Researcher: The target is a DUF1794 domain-containing protein from a Sphingomonadales bacterium.

Target sequence: MLLAAHTTAPSSAPVEPASPLDKLAGRWVGEGFLGIKDGKSESVKCRVTYIPAESTHQLKQTVRCASASGSIEVQSTIVHSGGIISGSWSELTRNMRGDLSGKVTPRGFQVMVTGADLSANMNVVINGPRQIIEIQFNNSSLIGLTLVLTKADQPMR

Starting binder: MKELIEALKELNSKFGKYMPPISSFDDLLDMDPAKVVQKMSDEEIDEFIDLYKKLVKLYKKYKKQ

Modeller: All structures and effects on binding here are computed predictions, not measurements.

Researcher: The first trial gives the binder Val37Thr and Asp46Leu. Is it predicted to bind more strongly or more weakly?

Modeller: Much more weakly, with no reliable placement on the target. Val37 packs against the target's Val125 and Ile132, while Asp46 hydrogen-bonds to its Asn127 and Arg130. Putting a hydroxyl in a greasy patch and leucine at a polar site could each be costly.

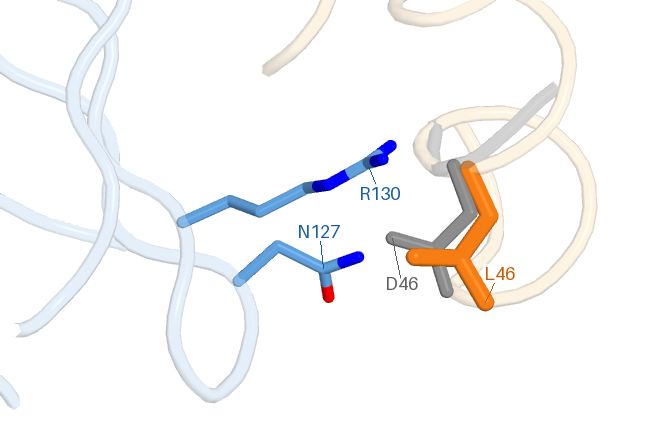
Asp46Leu beside the target's Asn127 and Arg130, with old side chains gray, new ones orange and target residues blue. Here and below, any dashes link polar atoms that lie close in one sampled model; the description keeps to bonds found in a majority of the models.

Researcher: With Ala34Thr and Asp42Leu, does the modelled binder hold on more tightly?

Modeller: Seemingly not; its grip loosens. Thr34 extends alanine's contact with the target's Asn123 to Val125 and Ile132. Leu42 keeps a backbone hydrogen bond to the target's Asn127 but loses the salt bridge to Arg107, which may outweigh the added packing.

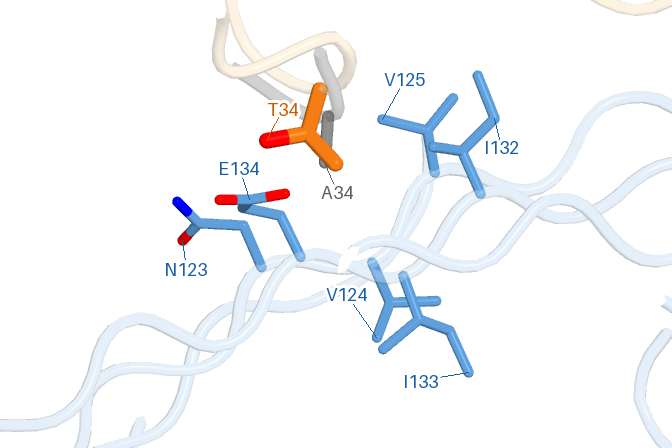
Ala34Thr near the target's Asn123, Val125 and Ile132.

Researcher: Evaluate the effect of Lys63Glu on affinity.

Modeller: Predicted affinity increases. Lys63, late in the binder's last helix, has no steady contact, whereas glutamate hydrogen-bonds to the target's Ser43, taking over from the binder's Lys60. That probably anchors the helix end better. This becomes the running best.

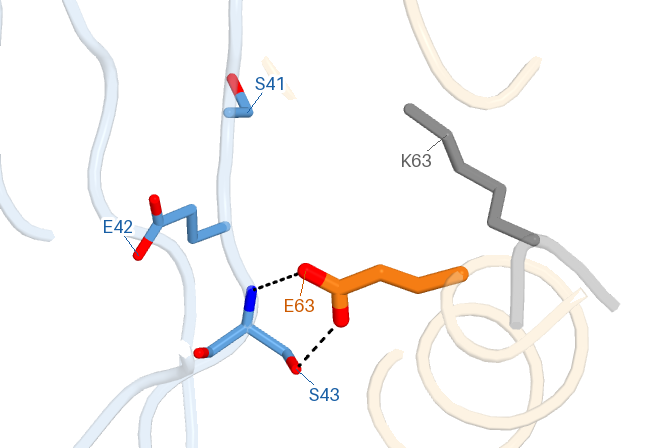
Lys63Glu beside the target's Ser41, Glu42 and Ser43.

Researcher: Is predicted binding enhanced by Lys60Val?

Modeller: No, greatly diminished, and the model finds no convincing complex. Lys60 rests against the target's Ser43, near the like-charged Lys45. Valine removes that repulsion, but may be too short and nonpolar here, and its branching suits a helix poorly.

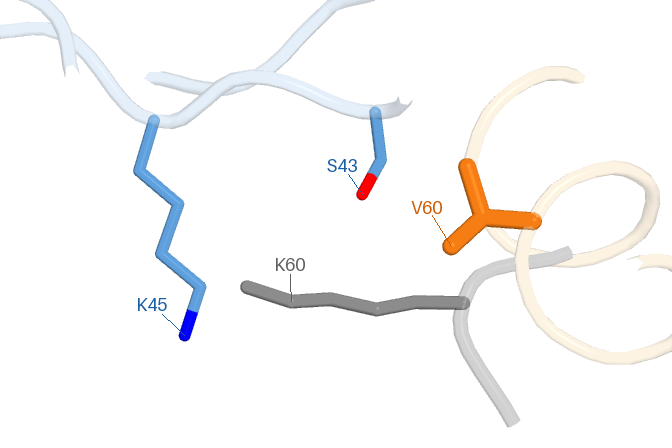
Lys60Val near the target's Ser43 and Lys45.

Researcher: Are Asp32Val and Pro33His together predicted to strengthen or weaken binding?

Modeller: To weaken it. Asp32 hydrogen-bonds to the target's Gln136, despite lying near the negative Glu134; valine only grazes them. His33 hydrogen-bonds to the target's Glu134 and Thr146 but gives up proline's packing on Ile132. The new bonds seemingly don't repay the losses.

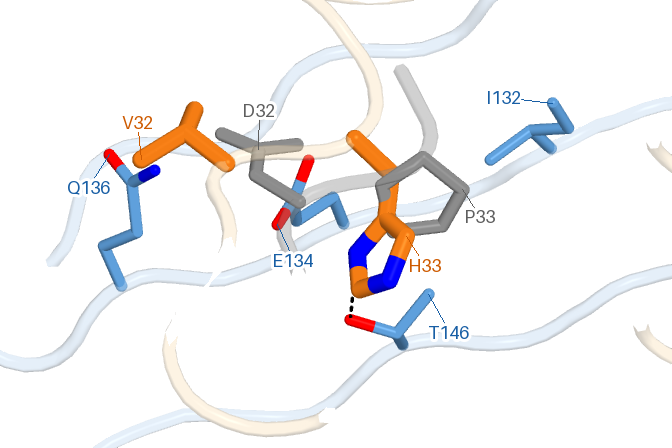
Asp32Val and Pro33His with the target's Ile132, Glu134, Gln136 and Thr146.

Researcher: Do Leu28Ser and Ile49Asp make a stronger binder than the running best, or a weaker one?

Modeller: A far weaker one in the prediction, with no trustworthy binding position. Leu28 lies against the target's Phe33, and Ile49 against its Arg130, Ile132 and Val148. Both replacements put polar groups into hydrophobic packing, so either could be responsible.

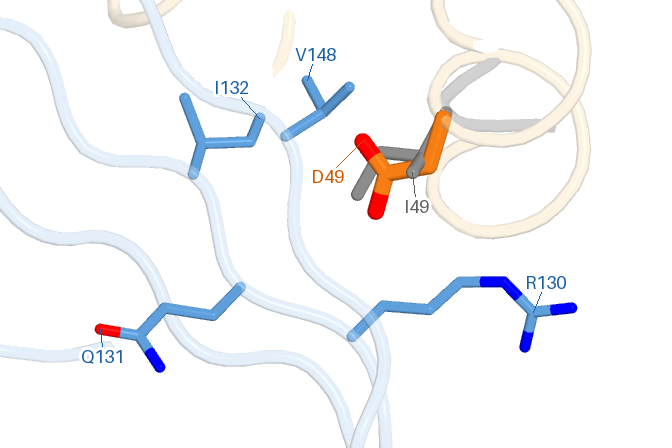
Ile49Asp near the target's Arg130, Ile132 and Val148.

Researcher: Does a variant with Leu28Pro and Ser41Gly hold on more tightly?

Modeller: Seemingly not; its predicted grip loosens sharply, leaving its placement uncertain. Proline may distort the helix that presents Leu28 to the target's Phe33. The binder's Ser41 only brushes the target's Arg107, though glycine could make its loop floppier.

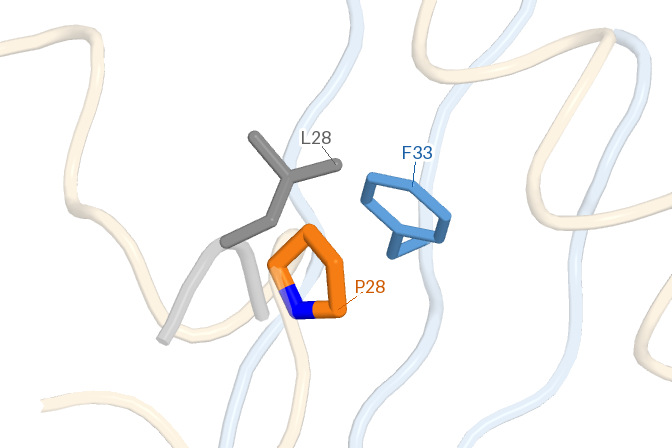
Leu28Pro beside the target's Phe33.

Researcher: What do Ile49Val and Lys60Glu do to affinity?

Modeller: Predicted affinity increases. Val49 stays against the target's Arg130 and Ile132 but no longer reaches Val148. Glu60 keeps the contact with the target's Ser43 and turns repulsion from Lys45 into a salt bridge. The binder's Lys53 also gains one with the target's Glu31. Charge reversal is the likelier cause, though neither replacement is tested alone. Both join Glu63 in the running best.

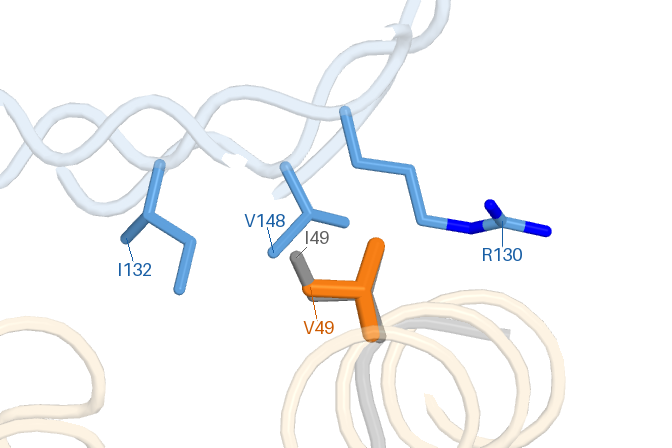
Ile49Val with the target's Arg130, Ile132 and Val148.

Researcher: Is binding enhanced by Pro33Ala?

Modeller: No, it is predicted to diminish. Proline sits against the target's Ile132 and Thr146, which alanine scarcely reaches. Salt bridges from the binder's Asp46 and Lys53 also disappear, suggesting that the ring helps seat the wider interface.

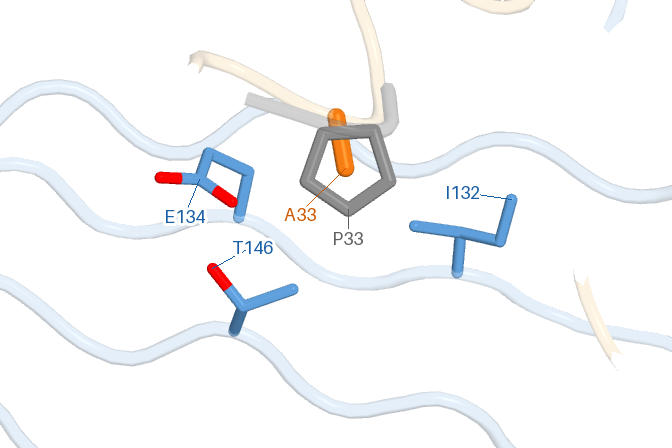
Pro33Ala near the target's Ile132, Glu134 and Thr146.

Researcher: Are Lys53Arg and Leu55Ile predicted to strengthen or weaken binding?

Modeller: To weaken it greatly. Arginine keeps lysine's salt bridge to the target's Glu31, hydrogen bond to Thr150 and packing on Val148, losing only the packing on Glu31. Position 55 has no steady contact either way. The binder's Tyr59 loses a hydrogen bond to the backbone of the target's Ser41, but these changes hardly explain so large a drop.

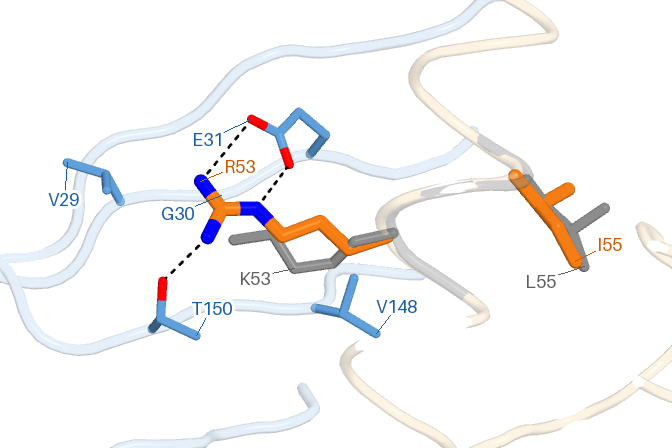
Lys53Arg and Leu55Ile, shown with the target's Glu31, Val148 and Thr150.

Researcher: Which better describes the Tyr52Arg variant, a stronger binder or a weaker one?

Modeller: A much weaker one, by prediction, without a dependable docked structure. Tyr52, in the binder's last helix, spans the target's Phe33, Thr146 and Val148. A flexible, charged side chain is probably a poor substitute for an aromatic ring on that largely nonpolar surface.

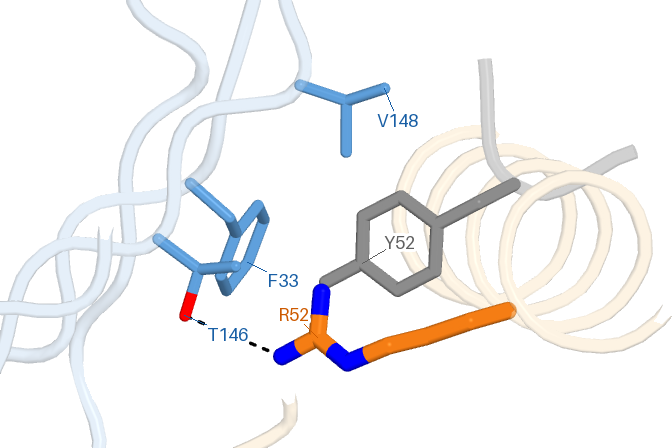
Tyr52Arg with the target's Phe33, Thr146 and Val148.

Researcher: Does the Asp30Glu variant hold on more tightly?

Modeller: Seemingly not; its modelled grip stays similar. Neither residue makes lasting contact with the target from the binder's second helix, and the charge is unchanged. The running best keeps aspartate.

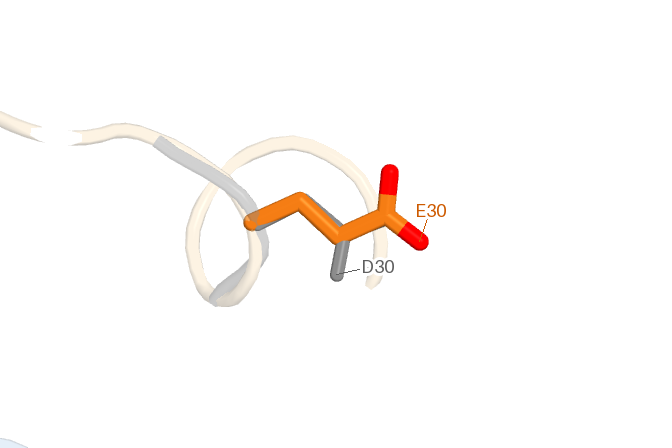
Asp30Glu, with no target residue close enough to draw.

Researcher: Evaluate the effect of Leu29Val on affinity.

Modeller: No discernible effect is predicted. Both side chains pack against the target's Phe33 and Ser41, so a smaller hydrophobic residue apparently suffices. Leucine stays.

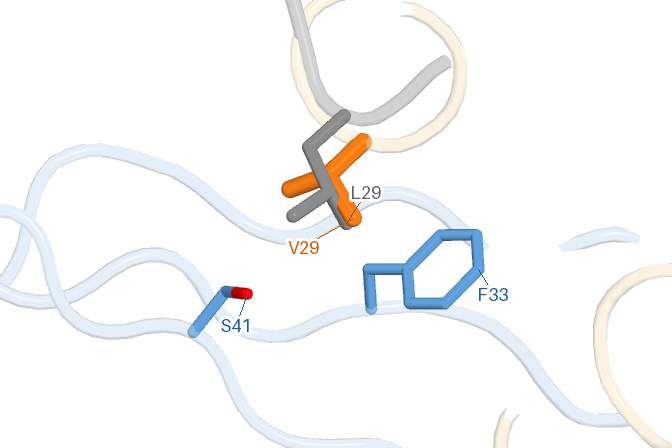
Leu29Val beside the target's Phe33 and Ser41.

Researcher: Is binding enhanced by Leu28Phe with Pro33Ala?

Modeller: No, predicted binding is essentially unaltered. Phe28 meets the target's Phe33 as leucine does, while Ala33 again largely loses proline's packing. Since Pro33Ala alone is unfavorable, the aromatic ring may compensate. Neither is carried forward.

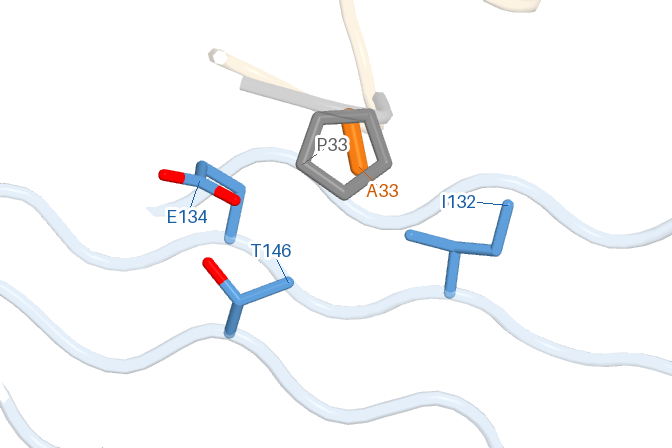
Pro33Ala with the target's Ile132, Glu134 and Thr146.

Researcher: Are Leu29Val and Leu55Ile predicted to strengthen or weaken binding?

Modeller: Neither; it stays about the same, and the running best stands. Val29 retains the packing on the target's Phe33 and Ser41, and Ile55 makes no steady contact. Ile55 is tolerated here even though the binder's Tyr59 again loses its hydrogen bond, which points toward Arg53 as the cause of the earlier drop.

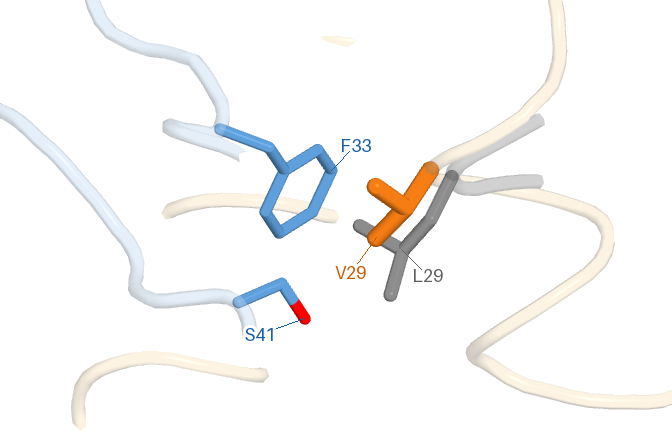
Leu29Val near the target's Phe33 and Ser41.

Researcher: Does Asn12Glu make a stronger binder or a weaker one?

Modeller: Neither; it is predicted to bind equivalently. Position 12, in the binder's first helix, is away from the target, so the added charge has no partner there. It isn't kept.

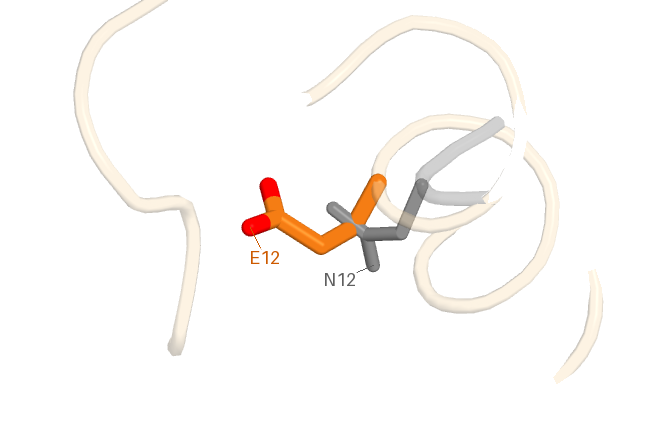
Asn12Glu, with no target residue near enough to show.

Researcher: Which design is best overall?

Modeller: The one carrying Ile49Val, Lys60Glu and Lys63Glu, with a confidently modelled interface and far better predicted binding than the start.

Final binder: MKELIEALKELNSKFGKYMPPISSFDDLLDMDPAKVVQKMSDEEIDEFVDLYKKLVKLYEKYEKQ

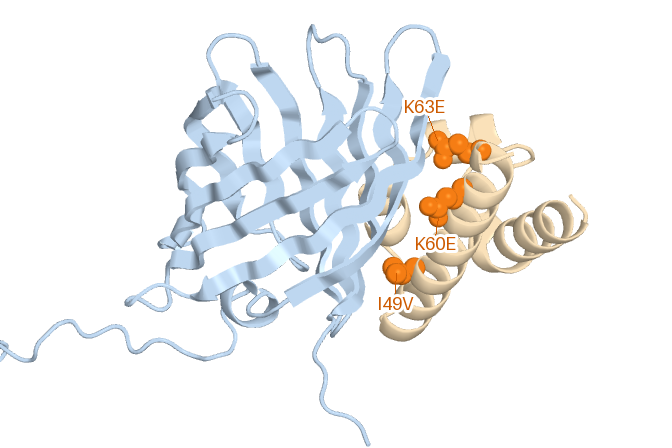
The final complex, with the target pale blue, the binder pale orange and side chains that differ from the start as orange spheres.

Researcher: What does this target want from a binder?

Modeller: The predictions favor hydrophobic cover for its strands. The binder's Leu28, Leu29, Tyr52, Val56 and Tyr59 gather around the target's Phe33, while the binder's Pro33, Val37 and Val49 cover the target's Ile132. Positions 29 and 49 accept valine, whereas 33 prefers proline and 52 tyrosine over arginine.

Around that core, they favor matched polar partners: binder Asp42 for target Arg107, Asp46 and Asp50 for Arg130, Lys53 for Glu31, Glu60 for Lys45, and Glu63 for Ser43.

They argue against polar residues in the hydrophobic patches, nonpolar replacements for the charged contacts, proline at 28 and probably arginine at 53, though several of these warnings rest on paired replacements.